Interviewer: The target is a Streptomyces protein of the nuclear transport factor 2 family: MTDTTDTTDTTDTTPVGVFNRCMELLLVNDIPTFLTLVHPDAVMEFPFTPPGRPRRIEGGEAVREYFMNYSRMMGTSEVTDLTVHETKDPEVLVIEFAGTSTATATGEQVDLAFVSVLRVRDGLVLHYRDYWNPLTTLALSNEALPGAEV

The starting antibody Fv is: VH: EVQLVQSGAEVKKPGASVKVSCKASGYSFKLYYVHWVRQAPGQGLEWIGGILPYTGKTKYRQKFQGRVTMTADTSTSTVYMELSSLRSEDTAVYYCARFPLIRIIPKGELADDVWGQGTLVTVSS VL: DVQVTQSPSSLSASVGDRVTITCRSSQSLLNGLGRNKLSWYLHKPGKAPQLLIYEASNRASGVPDRFSGSGSGTDFTLTISSLQPEDFATYYCMQDKTSLLTFGQGTKVEIK

Computed backbone of the complex, before any changes:
């Protein structure tokens, strides 16, 4: 029953299976198909977002609006390492991402890291909480923290 | 079982091209870079480049830029490396390898590297 | 590009000896999650390279306890605590912090 090596990812409704399919679809920017894996009442949260960006997005239409520009949002960023932690809650994964991007002002490589908590129910993404690192924004834009030298 | 199986040995003349295949099985082929590494006689291991099969995105060592082309056929789970304008110093054993992008924890399911068996390419007149 | 340099280029040792090989990187190999993206490989003629250590200090599946890795940032060490006849091989470090992978030049371990 768990032979995922002999089937297409479209038949794997486990949280890991759904996560892998979502990553695949986002890599090619197939947003319409990706959204079929998102629950119509899905919620996305961004607890560390800076002022002026949404902290919470509720419902399928809002999620659609958010992902319309997914490729532009990624920019020059590249995920180069990730770890999927299965939890004792069979619906919930914790995913750690590491990667690199290029600061536009200096051409220097910037290290990326962020953590996500994903809930999948009945083969659909129900809740996604993205703890991205706001210091990454500062490094990519070459902005200084208040009180620091530039 | 996770496997990478490569095409057989090749003998080529200087100036020709060679295309080596690497067929994957037993894992989600699309999500992992497939890398190419060679070892010439008496030399160390040398990374040539890699391809992400789902997008066709490639990265090449600068030394090989312009002479190497990597492609993937997702319908057959096969990656190809083509090296053109061959020289005698391109004589080497060429390996494909997969390094995992995604690790699933708990441990014990850590994705180890998977290496192909190697393909000897001999460039001689 | 990130360069990794091994020392020594070769060494001779007897069965039972402790062997130490170092690898130095031109840049820190710590990624944004604090993982040292440095691996150690064993390579014998006619065989594919064999992963020994990943992320600086973790032994790969099936690798004997006599192999250990240490270090962080730019300086790394592979240790073979008691050299066995099958350990006669060339050893490589490799960085994968970036998508442009780099191998060290190798260290040939020869039995006296």

Where do they meet?

Designer: Every structure and binding effect here is computed, not measured. Numbering runs sequentially along each chain, and residues without a chain label are the target's. Heavy-chain CDR-H3 pairs with the strand from Leu82 to Glu86, while CDR-H1 and CDR-H2 meet the helix around Glu24. Light-chain loops face Asp81 and Glu96.

Interviewer: What does heavy-chain R103S do to the parent sequence, our running best?

Designer: The arginine forms a salt bridge with Asp81 and backbone hydrogen bonds with Leu82 and Val84. Predicted affinity holds steady, so the parent stays. Serine only grazes Thr80, and the contacts don't explain the tolerance.

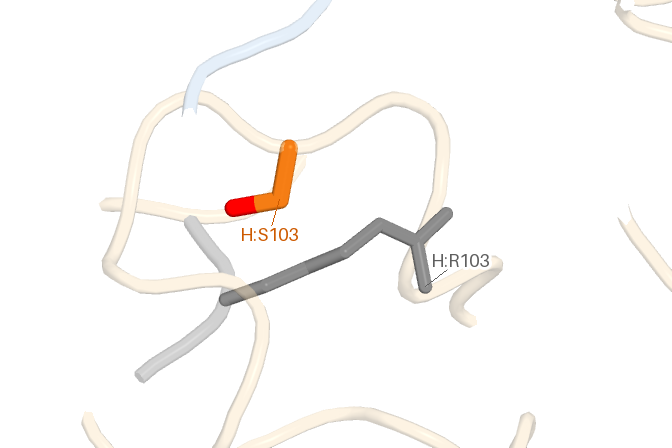
Heavy-chain R103S, with the old binder overlaid on the new pose: old side chain gray, new orange, and target residues, blue elsewhere, too distant to draw. These views use one predicted model apiece and draw its polar contacts as dashes; some don't hold up in repeat predictions, and the text doesn't count them.

Interviewer: And heavy-chain L31K with light-chain T98F?

Designer: The leucine rests against Asn20 and Glu24, and the threonine brushes Gln109. Computed binding is about level, and neither swap stays. Lysine keeps only Glu24, while phenylalanine reaches Thr100, perhaps an even trade.

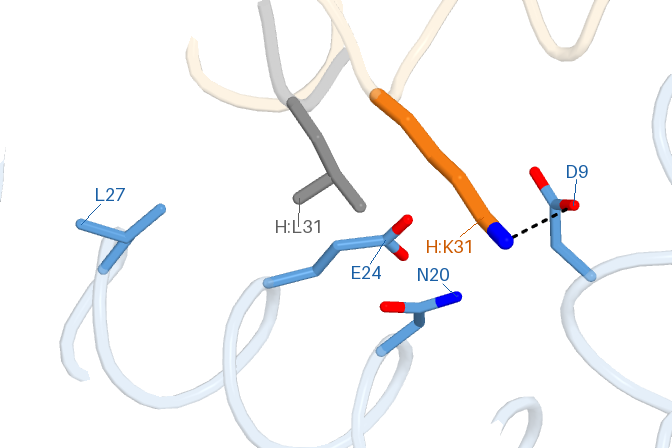
Heavy-chain L31K beside Asn20, Glu24 and Leu27.

Interviewer: What about heavy-chain L52Y and L101I?

Designer: The first leucine touches Leu27; the second touches Thr80 and bonds to Leu82's backbone. The step ties by the score and is set aside. Tyrosine still meets Leu27 and isoleucine keeps the backbone bond, which may suffice.

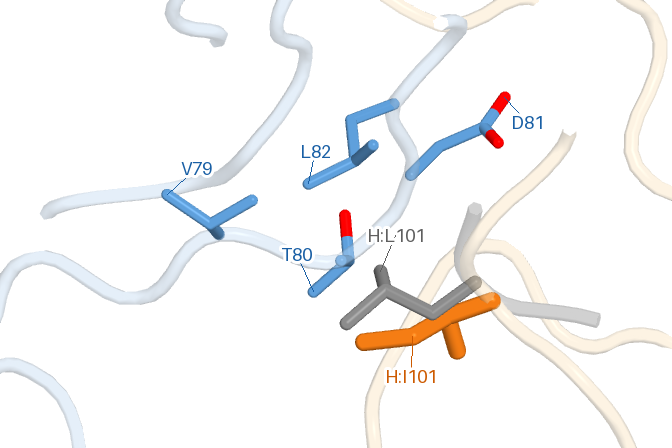
Heavy-chain L101I along Val79 to Leu82.

Interviewer: Heavy-chain I104V?

Designer: The isoleucine lies against Glu86. Predicted affinity increases, making this the parent sequence. Valine touches Val16 as well, so being one carbon smaller probably helps it fit between helix and strand.

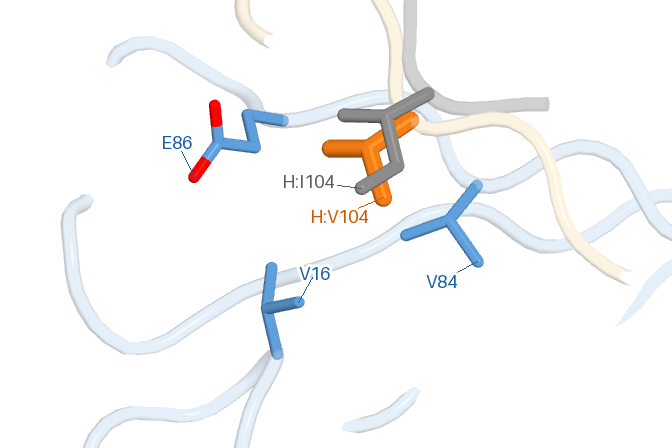
Heavy-chain I104V with Val16, Val84 and Glu86.

Interviewer: How do heavy-chain F99R and R103Q fare?

Designer: The phenylalanine has no stable contact, and the outgoing arginine pairs with Asp81. The modelled interface improves, and both swaps carry forward. Glutamine drops the salt bridge but keeps the backbone bonds, while the new arginine finds no lasting partner. Heavy-chain Lys30 gains a salt bridge to Glu24 and light-chain Lys97 a bond to Thr80, though heavy-chain Leu101 loses its strand contacts. The benefit may be indirect, and neither swap can claim it alone.

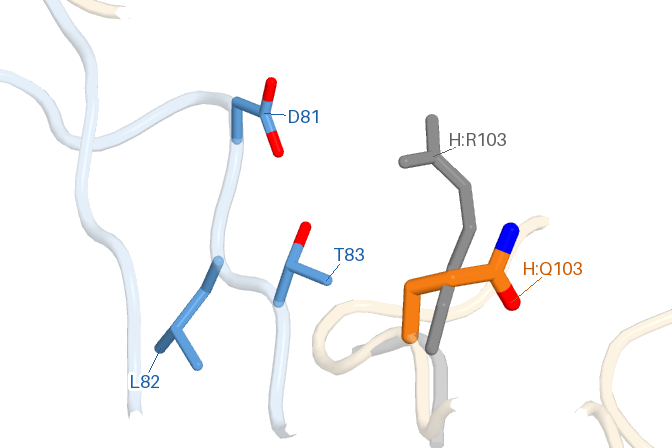
Heavy-chain R103Q with Asp81, Leu82 and Thr83.

Interviewer: Suppose we take heavy-chain Q103F and V104F.

Designer: Glutamine bonds to the strand's backbone, and valine contacts Val16 and Glu86. Computed binding goes down, so both swaps are dropped. The backbone bonds survive, but heavy-chain Phe104 trades Glu86 for Asn20 and Val84. Two rings may be too bulky here.

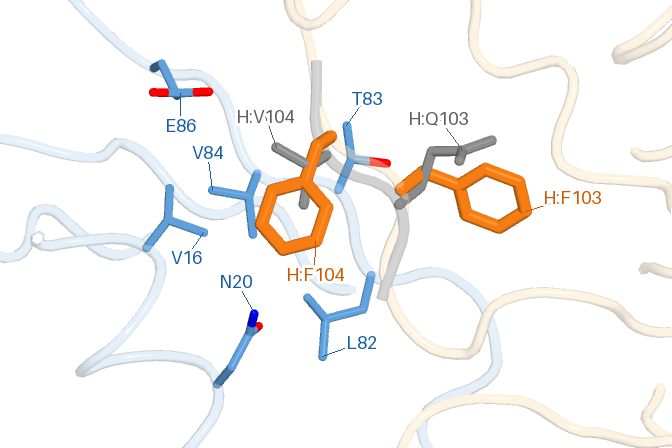
Heavy-chain Q103F and V104F near Val16, Asn20, Val84 and Glu86.

Interviewer: And heavy-chain Q103R with D112L?

Designer: Glutamine makes those backbone bonds, while the aspartate has no regular target partner. Predicted affinity is essentially unchanged, and the parent stands. Arginine keeps the bonds and adds one to Thr83, but the Glu24 salt bridge and a backbone bond to Glu86 disappear, possibly cancelling that out.

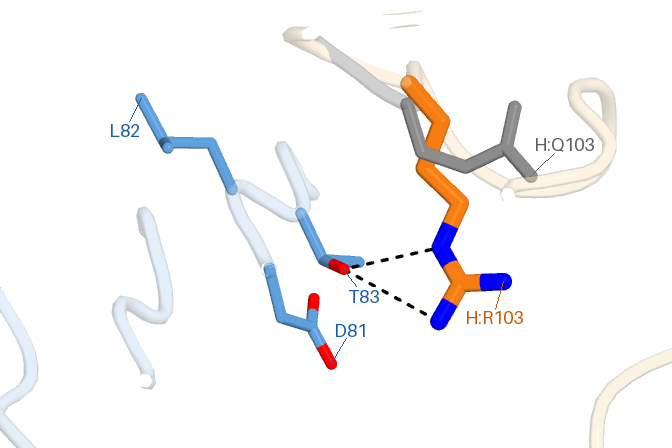
Heavy-chain Q103R beside Asp81, Leu82 and Thr83.

Interviewer: What comes of heavy-chain K30H and K59V?

Designer: These lysines pair with Glu24 and Glu78, respectively. The step is a predicted loss and is discarded. Histidine still hydrogen-bonds to Glu24, but valine loses Glu78. These acidic residues probably favor positive partners, though each swap's share is unknown.

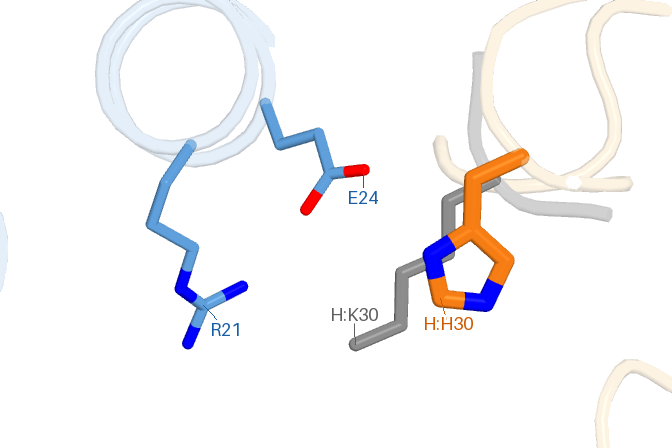
Heavy-chain K30H with Arg21 and Glu24.

Interviewer: Heavy-chain I102T?

Designer: The isoleucine nestles among Phe19, Met23, Leu82 and Val84. The modelled interface deteriorates, so isoleucine stays. Threonine reaches only Leu82 and Val84, and is probably too small and polar to span this hydrophobic patch.

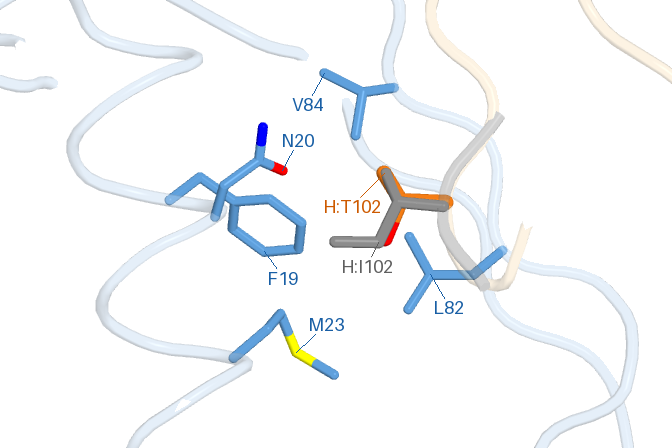
Heavy-chain I102T among Phe19, Met23, Leu82 and Val84.

Interviewer: How about heavy-chain Y54S with light-chain G32T?

Designer: Tyrosine leans on Glu24 and Val28; glycine skims Ala98 and Asp111 to Ala113. The pair is superior by the score and joins the parent sequence. Serine hardly meets the helix, while threonine settles against Asp111. Heavy-chain Lys57 gains a bond to Gly75's backbone, and CDR-H3 adds contacts with Val79 and Asn20. The Fv may sit more snugly, through either swap or both.

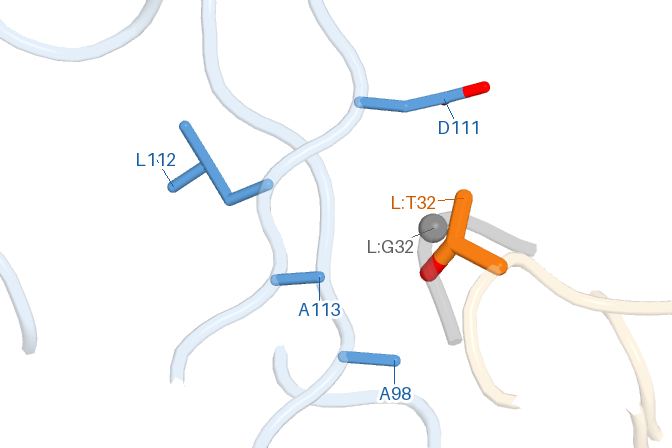
Light-chain G32T near Ala98 and Asp111 to Ala113.

Interviewer: And heavy-chain I105P with light-chain R35F?

Designer: Isoleucine covers Thr83 and His85, with backbone bonds to Val84 and Glu86. Arginine pairs with Asp81 and Glu96 and bonds to Thr83. The predicted loss is large, and neither swap is kept. Proline retains only Thr83, and phenylalanine just grazes Glu96. Proline lacks the amide hydrogen for strand pairing and phenylalanine has no charge, so both plausibly contribute.

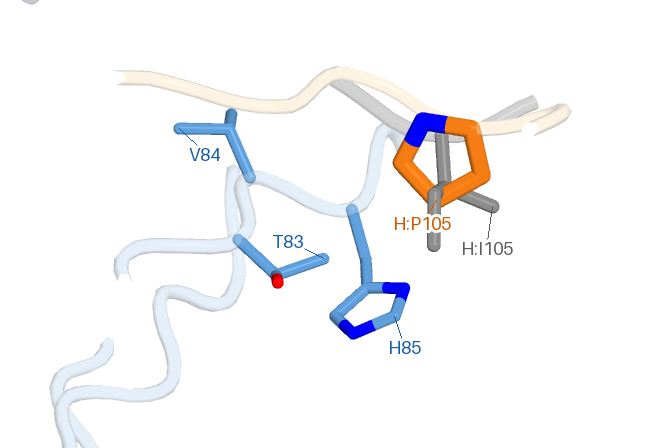
Heavy-chain I105P against Thr83, Val84 and His85.

Interviewer: Light-chain S99M?

Designer: Serine hydrogen-bonds to Glu78. Computed binding scarcely moves, so serine remains. Methionine lies against Glu78 instead, apparently a comparable contact.

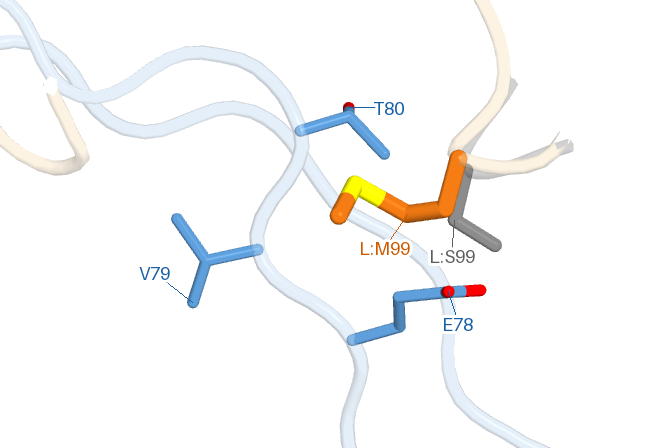
Light-chain S99M beside Glu78, Val79 and Thr80.

Interviewer: What if heavy-chain Q103R comes with I105T?

Designer: Both outgoing residues bond to the strand's backbone, and isoleucine also covers Thr83 and His85. Predicted affinity decreases sharply, and the parent stands. The backbone bonds persist, but threonine replaces that packing with a hydrogen bond to His85. Arginine was tolerated earlier, so threonine is the likelier cause, though it isn't isolated.

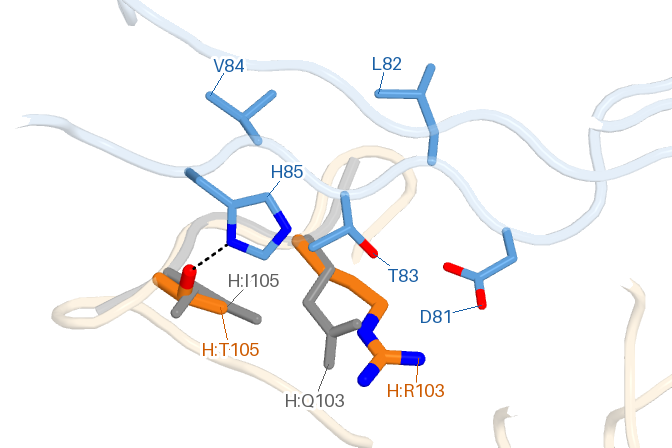
Heavy-chain Q103R and I105T along Asp81 to His85.

Interviewer: And heavy-chain I105G alone?

Designer: This replaces the same side chain over Thr83 and His85. The variant is inferior by the score and is dropped. Only the Val84 backbone bond remains, suggesting that isoleucine both covers the strand and steadies the pairing.

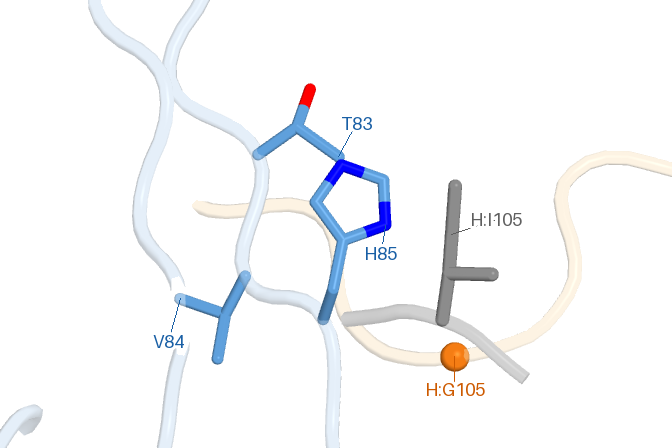
Heavy-chain I105G with Thr83, Val84 and His85.

Interviewer: What do heavy-chain S54E and V104I give?

Designer: Serine brushes Leu27 and Val28, while valine meets Val16 and Glu86. Computed binding goes down, so neither swap stays. Glutamate rests on Val28 and isoleucine adds Val84, but the Glu24 salt bridge and Gly75 bond vanish. This fits the earlier preference for valine, though a negative charge near Glu24 may also hurt.

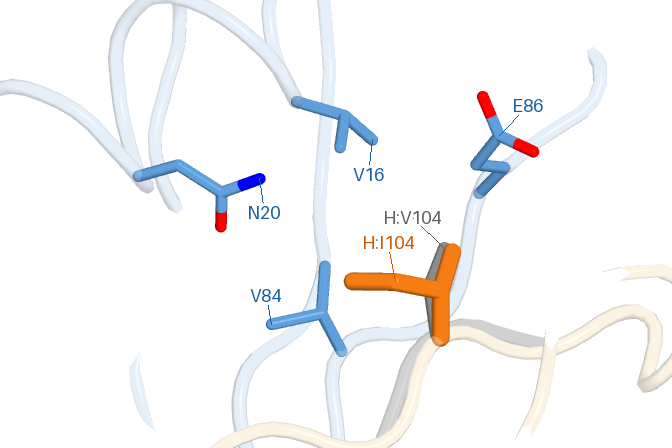
Heavy-chain V104I among Val16, Asn20, Val84 and Glu86.

Interviewer: Heavy-chain K59N with light-chain K97Q?

Designer: The first lysine pairs with Glu78, and the second scarcely reaches Thr80. The modelled interface deteriorates, so both lysines remain. Neither replacement holds a contact, and the Glu24 salt bridge and Gly75 bond go too. Losing the charge beside Glu78 again seems costly.

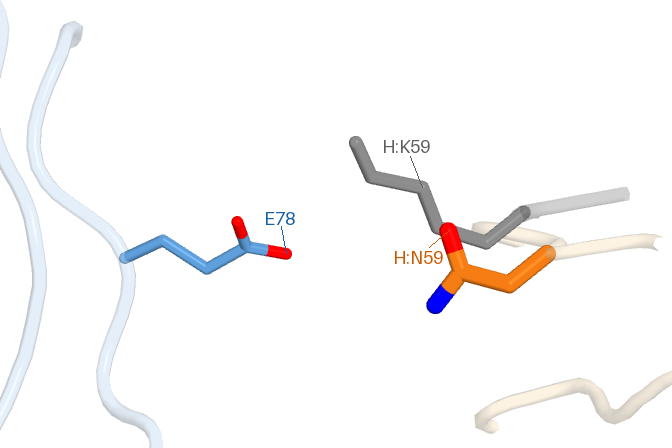
Heavy-chain K59N beside Glu78.

Interviewer: And heavy-chain I105S with K107H?

Designer: Isoleucine covers Thr83 and His85, while lysine has no settled partner. Predicted affinity decreases, and the parent is retained. Serine keeps both backbone bonds and His85 but loses Thr83; histidine only skims Glu86. Reduced packing is a likely reason.

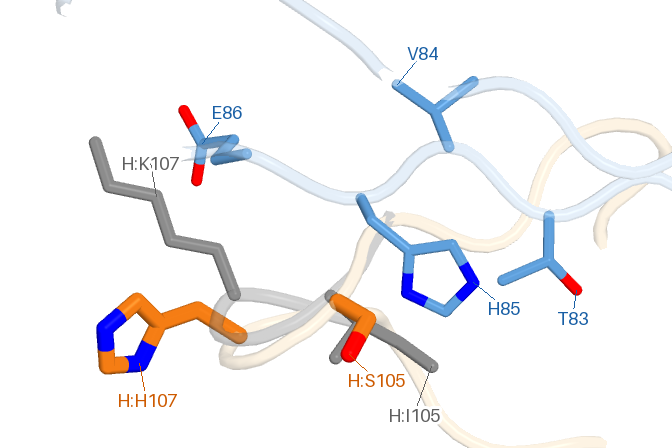
Heavy-chain I105S and K107H along Thr83 to Glu86.

Interviewer: Which design ranks highest overall?

Designer: The one carrying heavy-chain Y54S, F99R, R103Q and I104V with light-chain G32T. It shows a large predicted gain over the start, with a confidently modelled interface: VH: EVQLVQSGAEVKKPGASVKVSCKASGYSFKLYYVHWVRQAPGQGLEWIGGILPSTGKTKYRQKFQGRVTMTADTSTSTVYMELSSLRSEDTAVYYCARRPLIQVIPKGELADDVWGQGTLVTVSS VL: DVQVTQSPSSLSASVGDRVTITCRSSQSLLNTLGRNKLSWYLHKPGKAPQLLIYEASNRASGVPDRFSGSGSGTDFTLTISSLQPEDFATYYCMQDKTSLLTFGQGTKVEIK

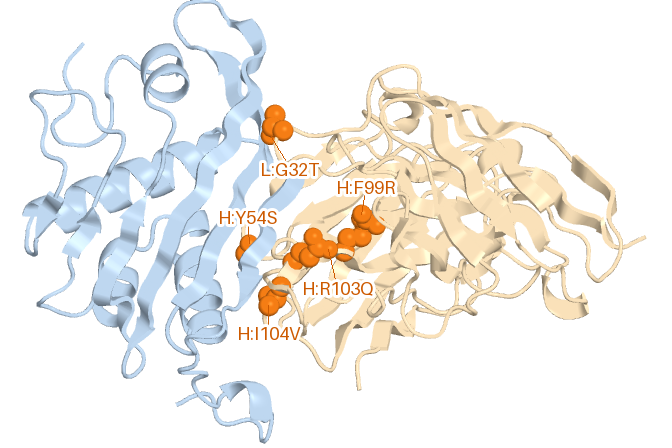
The final complex, target pale blue and binder pale orange, with side chains changed from the start as orange spheres.

Interviewer: What does this target want from a binder?

Designer: The predictions favor a CDR-H3 that pairs backbone to backbone with Leu82, Val84 and Glu86. Hydrophobic side chains support it: heavy-chain Ile102 spans helix and strand, compact heavy-chain Val104 meets Val16, and heavy-chain Ile105 covers Thr83 and His85. Heavy-chain position 103 is more permissive.

Around that core, they favor positive charges facing acids: heavy-chain Lys30 at Glu24, heavy-chain Lys59 at Glu78, and light-chain Arg35 at Asp81 and Glu96, although that evidence comes from paired swaps. They disfavor removing those charges, enlarging heavy-chain position 104, making heavy-chain position 102 small and polar, and putting proline, glycine or a small polar residue at heavy-chain position 105.